The target was a PD-(D/E)XK nuclease domain-containing protein from Coprobacillaceae, possibly just one domain of it.

Target sequence: GNVINAIDYLSDVLENSISYYDNYESFYHGFMIGFLKADGYEVKSNRESGKGRFDIALIPARKTKTCIVIECKHSFHEDDLIEDSQKAAKQIERNDYLKSFESKGYRQVLGYGISFYKKQCYVTKV

Starting minibinder: DEEEEIKKLKEELKIDESLDPAAQVIHFMLKAPQYLQSKSKKVRKAIKKRYKELLKVLEKREKEKGENTEPAIKSLREFKKNFD

Here is the predicted structure of the unmutated complex.
Amino acid sequence: GNVINAIDYLSDVLENSISYYDNYESFYHGFMIGFLKADGYEVKSNRESGKGRFDIALIPARKTKTCIVIECKHSFHEDDLIEDSQKAAKQIERNDYLKSFESKGYRQVLGYGISFYKKQCYVTKV
Amino acid sequence: DEEEEIKKLKEELKIDESLDPAAQVIHFMLKAPQYLQSKSKKVRKAIKKRYKELLKVLEKREKEKGENTEPAIKSLREFKKNFD
């Protein structure tokens, strides 16, 4: 259900960003295995937290572990990658996504803005 | 330039042991690709060094705290295949 859909989306973003390496399928599987097997993470692929929405939230079963919020943007040009990743990270801040999860008792919350263009990506951490 | 890229890489990929193993690996996997695309052999070597350090941190954590790091370590090893 939600877990498979969210992982397919994130994997598509990352596959589009790893064009330099011949074995991006191994990267895709390694990343998915990490997500799927790490501490029973719940994956939500909507934007219902706080005052706005986010593309993906990785929510651990235990609140002493780290929540991860990801906002993705498609760039229209390669030259827009850095700026678009920064806009995605800023959207996480503006919508108080991290504070929303912190108020629910999650001890640590990390945010990432990801932009991609064809086979390239850029990631800005909140 | 190459020197600045290495400095930024070291800052952005600094290992944060306050995070749980899954989060440490996810951070590395999200930030490393932009540096793995570098044509600089020194930059790619620095990434491999950070990979080895993270692997050791996770193995030590399992040994010392009994924390289950196997899924995180497996994910990190699969990811490494992209820069060998």
């Amino acid at each position: 259900g939600n877990v498979i859909n969210a992982i397919d989306y994130l994997s598509d973003v990352l596959e589009n960003s790893i064009s330099y390496y011949d074995n991006y399928e191994s990267f895709y599987h390694g990343f998915m295995i990490g997500f799927l097997k790490a501490d029973g993470y719940e994956v939500k692929s909507n934007r219902e937290s706080g005052k706005g929405r986010f593309d993906i939230a990785l929510i651990p079963a235990r609140k002493t572990k780290t929540c991860i919020v990801i906002e993705c943007k498609h760039s229209f040009h390669e030259d827009d990658l850095i700026e678009d990743s920064q806009k995605a990270a800023k959207q996480i801040e503006r919508n108080d996504y991290l504070k929303s999860f912190e108020s629910k008792g999650y001890r640590q919350v990390l945010g990432y803005g990801i932009s991609f263009y064809k086979k390239q990506c850029y990631v800005t951490k909140v | 330039d190459e020197e600045e890229e290495i400095k930024k890489l070291k800052e952005e990929l600094k290992i944060d042991e306050s995070l749980d193993p899954a989060a440490q690996v996810i951070h590395f996997m999200l930030k490393a690709p932009q540096y793995l695309q570098s044509k600089s052999k020194k930059v790619r070597k620095a990434i491999k060094k950070r990979y080895k350090e993270l692997l050791k941190v996770l193995e030590k954590r399992e040994k010392e705290k009994g924390e289950n790091t196997e899924p995180a370590i497996k994910s990190l090893r699969e990811f490494k295949k992209n820069f060998d």

Every structure and effect on binding here was a computed estimate, not a measurement.

The first mutant put aspartate in place of the binder's Asn68, a loop residue with no steady target contact. The change was expected to leave binding as it was. Aspartate found no partner either, so its charge probably mattered little. The starting design remained the baseline.

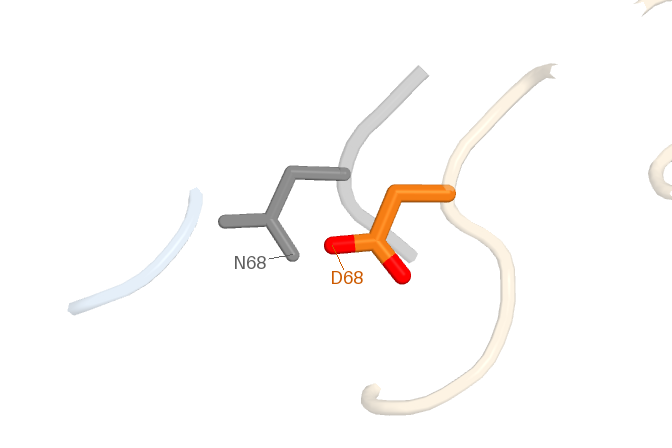
Aspartate in place of Asn68, with no target residue near enough to draw; close-ups show old side chains gray, new ones orange and target residues blue. These views use one predicted model apiece and draw its polar contacts as dashes; a bond that most other predictions lack is treated as absent in the text.

The next mutant had methionine in place of binder Leu36, a loop residue that packed on and hydrogen-bonded through its backbone to target Tyr21, and valine in place of Lys74, which lacked steady contact. The predicted effect on binding was null, and the baseline stayed. The binder shifted and neither new residue engaged the target, suggesting that the Tyr21 contact was dispensable.

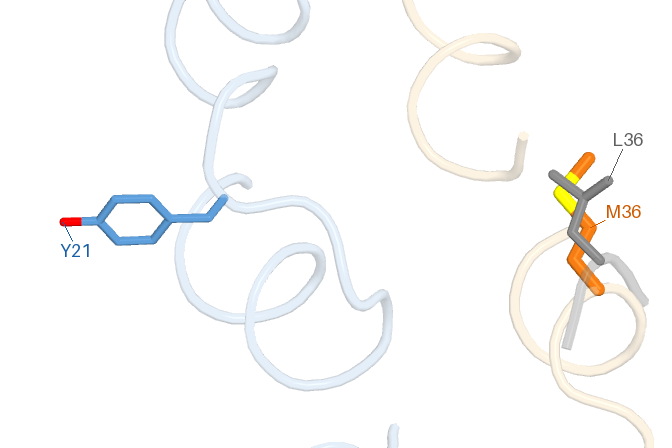
Methionine in place of Leu36, beside target Tyr21.

Aspartate in place of Leu19, a loop residue resting on target Leu110, came with glutamate in place of Ser75, which had no steady partner. Computed against the baseline, the outcome was strongly negative, and both were dropped. The binder moved, Asp19 hydrogen-bonded to target Gln108, and Glu75 lay against target Phe35. Losing a hydrophobic contact or pressing a charge onto an aromatic ring could each have been costly.

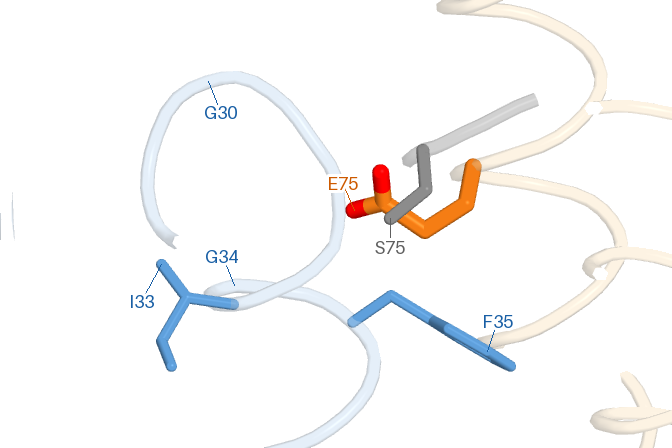
Glutamate in place of Ser75, near target Gly34 and Phe35.

Valine in place of Ser75 was then paired with leucine in place of Asn82, which grazed target Tyr21, Asn23 and Tyr24 from helix 4. The predicted verdict was no change in binding, and neither was kept. Val75 packed on target Phe31 and Phe35, and Leu82 on target Ile18, Asn23, Tyr24 and Phe27. Why the added packing brought nothing was unclear.

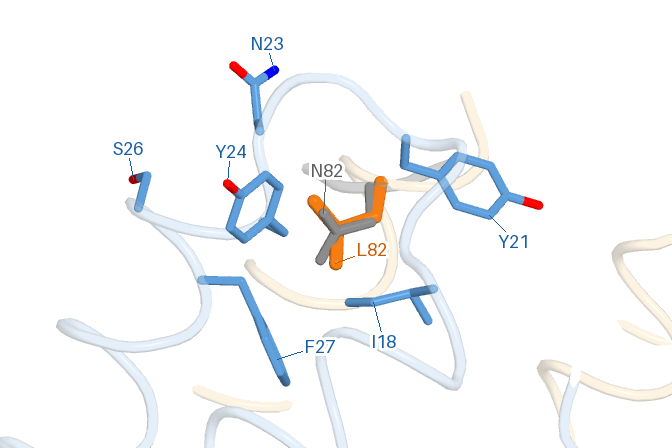
Leucine in place of Asn82, among target Ile18, Asn23, Tyr24 and Phe27.

In helix 2, lysine in place of Met29 accompanied asparagine in place of Gln34; the old residues packed on target Phe31 and Tyr122, respectively. The pair was expected to improve binding and became the baseline. The binder settled differently, with Lys29 lying on target Phe35 and hydrogen-bonding to its backbone. Asn34 still touched target Tyr122 and added a hydrogen bond to the backbone of target Val123. Lysine's long stem can cover a ring while its tip reaches a carbonyl, which may have helped, but neither change was tested alone.

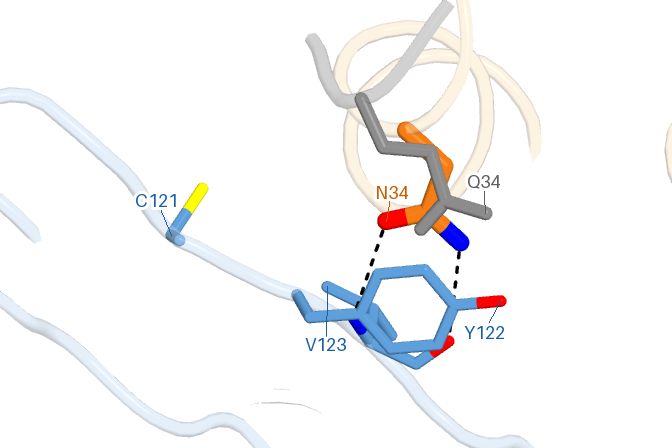
Asparagine in place of Gln34, beside target Cys121, Tyr122 and Val123.

Arginine in place of Lys8, which hydrogen-bonded from helix 1 to target Tyr122, was combined with tyrosine in place of Leu30, which packed on target Leu36 and Tyr112. The modelled effect was strongly unfavorable, and both were discarded. The mutant could not be placed reliably on the target. Tyrosine may have overfilled leucine's hydrophobic site, although arginine could also have contributed.

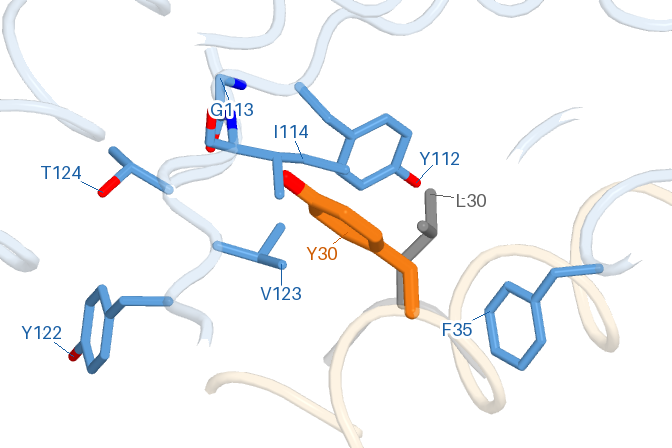
Tyrosine in place of Leu30, laid onto the earlier pose near target Phe35, Tyr112 and Val123.

Another mutant carried lysine in place of His27 and isoleucine in place of Lys31. The histidine had hydrogen-bonded to target Tyr112 and touched target Lys125, while Lys31 had packed on target Val123 and bonded to its backbone. The computed outcome was flat, so the baseline stood. Lys27 only brushed target Tyr112, but Ile31 packed on it and binder Leu30 reached target Ile70. New packing perhaps offset the lost hydrogen bonds.

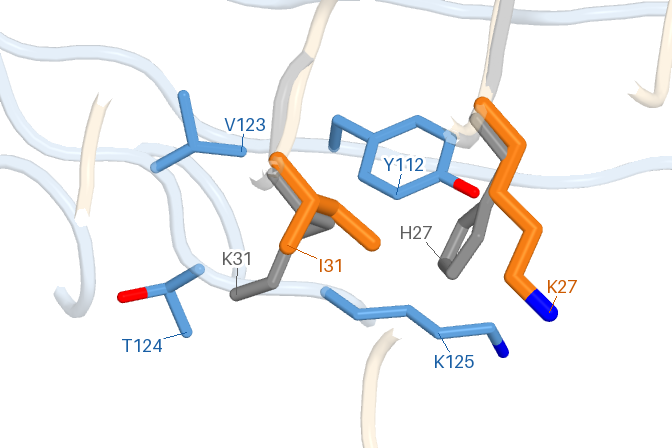
Lysine in place of His27 and isoleucine in place of Lys31, near target Tyr112, Val123 and Lys125.

Isoleucine in place of the same His27 came with valine in place of Phe79, which rested on target Phe35. The prediction was a large loss of binding, and neither was retained. No trustworthy pose emerged. Since histidine had been replaceable in the previous mutant, suspicion fell on the lost aromatic contact or on isoleucine's branched, nonpolar shape.

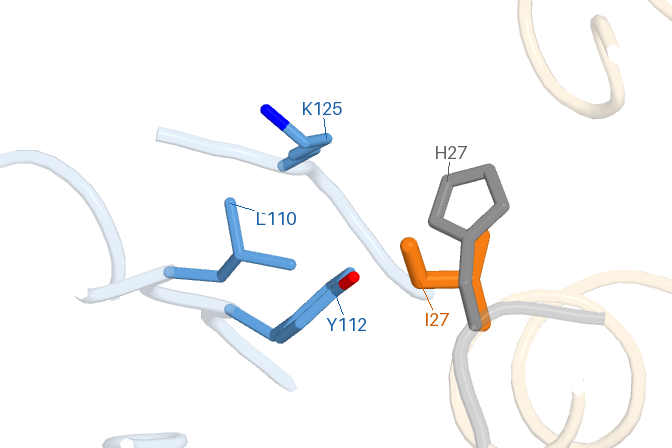
Isoleucine in place of His27, overlaid on the earlier pose near target Leu110, Tyr112 and Lys125.

Isoleucine in place of Leu19, which now touched target Thr66 and Leu110, was tried alone. It was expected to weaken binding and was set aside. Ile19 packed on target Gln108 instead, and binder Ser18 lost its hydrogen bond to that residue. Hydrophobicity alone seemed insufficient here: branching nearer the backbone probably spoiled the loop's fit.

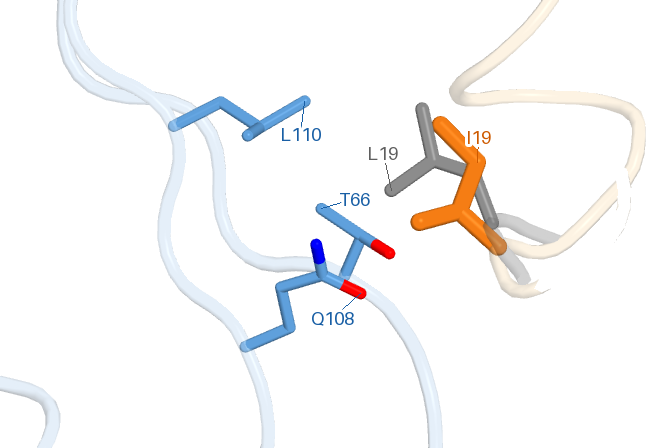
Isoleucine in place of Leu19, near target Thr66, Gln108 and Leu110.

Isoleucine in place of Leu19 returned alongside arginine in place of Lys31, a partner of target Val123. The predicted effect was unfavorable, leaving the baseline unchanged. Ile19 made only glancing contacts, Arg31 traded target Val123 for Tyr112, and binder Asn82 lost a hydrogen bond to the backbone of target Val3. Isoleucine alone could have accounted for the decline, so arginine's own effect remained uncertain.

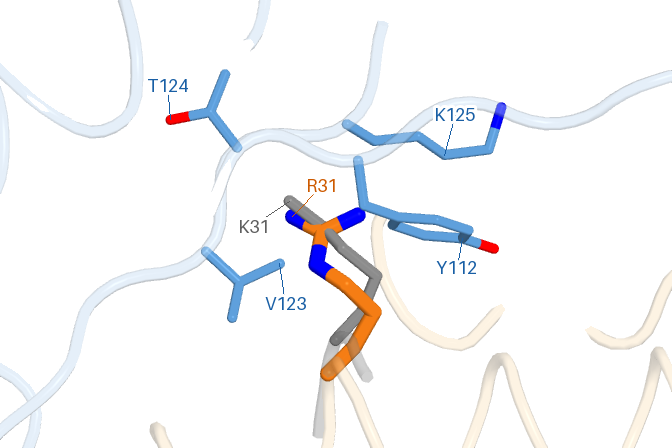
Arginine in place of Lys31, near target Tyr112 and Val123.

Asparagine in place of Gln37 shortened a loop residue that skimmed target Gln120 and Cys121. Computed binding was level with the baseline, and glutamine stayed. Asn37 made no steady contact, and there had presumably been little to lose.

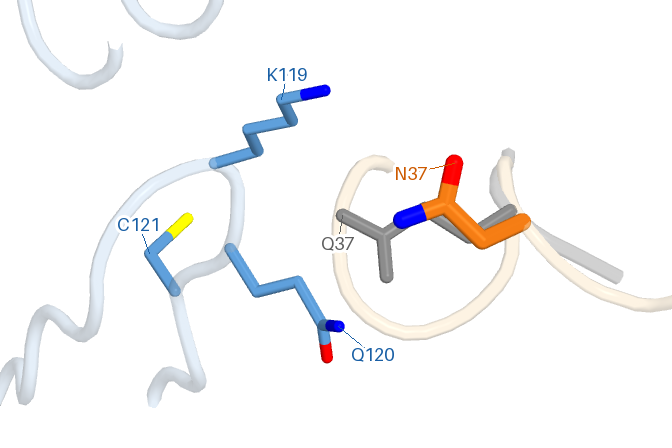
Asparagine in place of Gln37, near target Lys119, Gln120 and Cys121.

Leucine in place of Pro33 altered a helix 2 residue that only just reached target Cys121. The predicted verdict was a gain in binding, and this mutant became the baseline. Leu33 packed on target Phe35, Cys121 and Val123, while binder Asn82 gained contact with target Ile4 and Lys31 stopped packing on target Val123. Leucine probably filled hydrophobic space beyond proline's reach, and may also have steadied the helix.

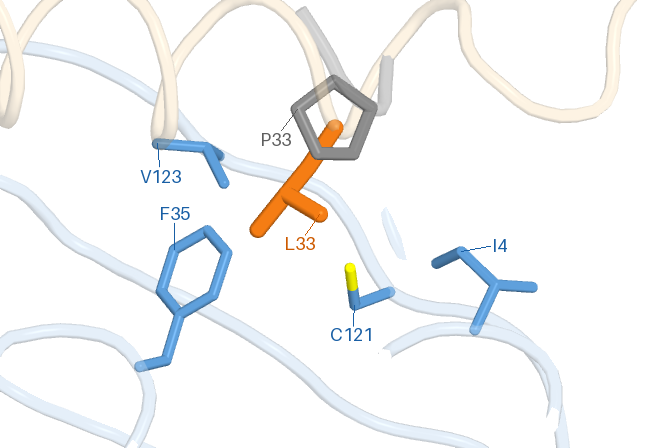
Leucine in place of Pro33, among target Ile4, Phe35, Cys121 and Val123.

Proline in place of Ile26, which packed on target Leu58 and Ile68, came with methionine in place of Gln37, now hydrogen-bonded to the backbone of target Lys119. The pair was expected to weaken binding and was dropped. Pro26 kept both partners and Met37 moved to target Ile4, but binder Ser18, Leu19 and Asp20 each lost a contact. Proline may have distorted helix 2 and the preceding loop, though the hydrogen bond lost at position 37 could also have mattered.

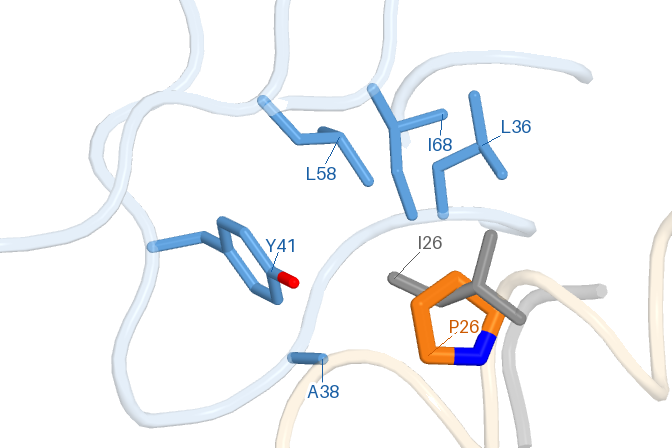
Proline in place of Ile26, near target Tyr41, Leu58 and Ile68.

Tyrosine in place of Asn34 enlarged a residue that touched target Tyr122 and Val123 and bonded to the latter's backbone. Its modelled effect was unfavorable, so asparagine stayed. Tyr34 retained only target Tyr122, and binder Leu33 lost target Val123 while gaining Phe31. A compact amide apparently suited this strand better than a bulky ring.

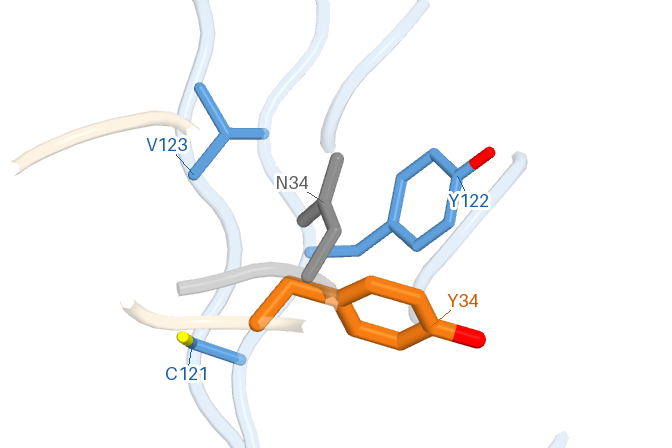
Tyrosine in place of Asn34, beside target Tyr122 and Val123.

Lysine in place of Pro71 changed a helix 4 residue resting on target Asp39. The computed outcome was flat, and the baseline held. Lys71 formed a salt bridge with that aspartate, while binder Asn82 stopped packing on target Ile4. Salt bridges often gain little when they compete with water, as may have happened here.

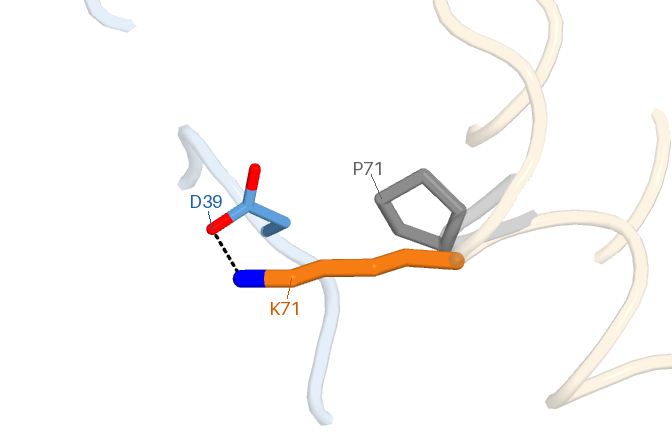
Lysine in place of Pro71, beside target Asp39.

Isoleucine in place of Leu30, which packed on target Phe35, Leu36 and Tyr112, was paired with glutamine in place of Asn82, which touched target Val3 and Ile4 and bonded to their backbone. The prediction was a loss of binding, and both were discarded. Ile30 gave up target Phe35 for Ile70 and Val123, Gln82 lost its hydrogen bonds, and binder Lys31 lost its bond to target Val123. Either the altered branching or the longer amide could have been responsible.

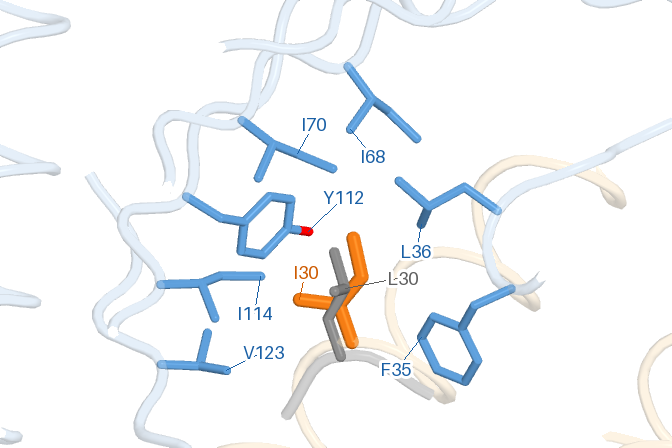
Isoleucine in place of Leu30, among target Phe35, Leu36, Ile70 and Tyr112.

The best design overall carried Lys29, Leu33 and Asn34. It had a confidently modelled interface and was predicted to bind far better than the start.

Final sequence: DEEEEIKKLKEELKIDESLDPAAQVIHFKLKALNYLQSKSKKVRKAIKKRYKELLKVLEKREKEKGENTEPAIKSLREFKKNFD

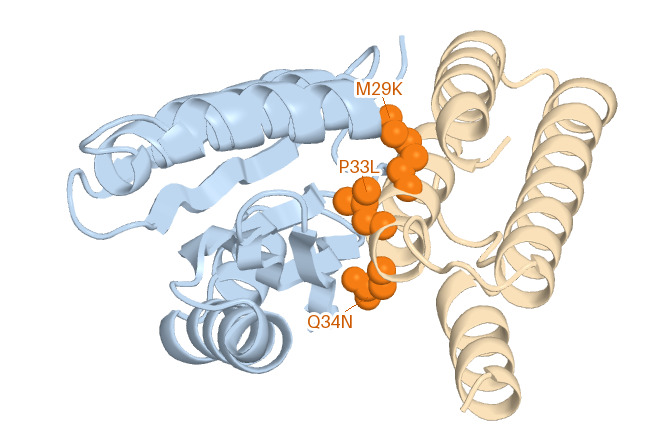
The final complex, with the target pale blue, the binder pale orange and side chains that differ from the start as orange spheres.

The predictions favored a hydrophobic face on helix 2, edged with hydrogen bonds to the target's backbone. Single changes gave the clearest support to leucine at binder position 33 against target Phe35, Cys121 and Val123, leucine at 19 against target Thr66 and Leu110, and a small amide at 34 beside target Val123. Paired changes suggested keeping binder Ile26 on target Leu58 and Ile68, Lys29, Leu30 and Phe79 around target Phe35, and Asn82 by target Val3 and Ile4.

The predictions discouraged isoleucine at 19 and tyrosine at 34 and, less certainly, proline at 26, tyrosine or isoleucine at 30, and acidic residues against hydrophobic patches. Extra charge at 68 or 71 brought no predicted benefit.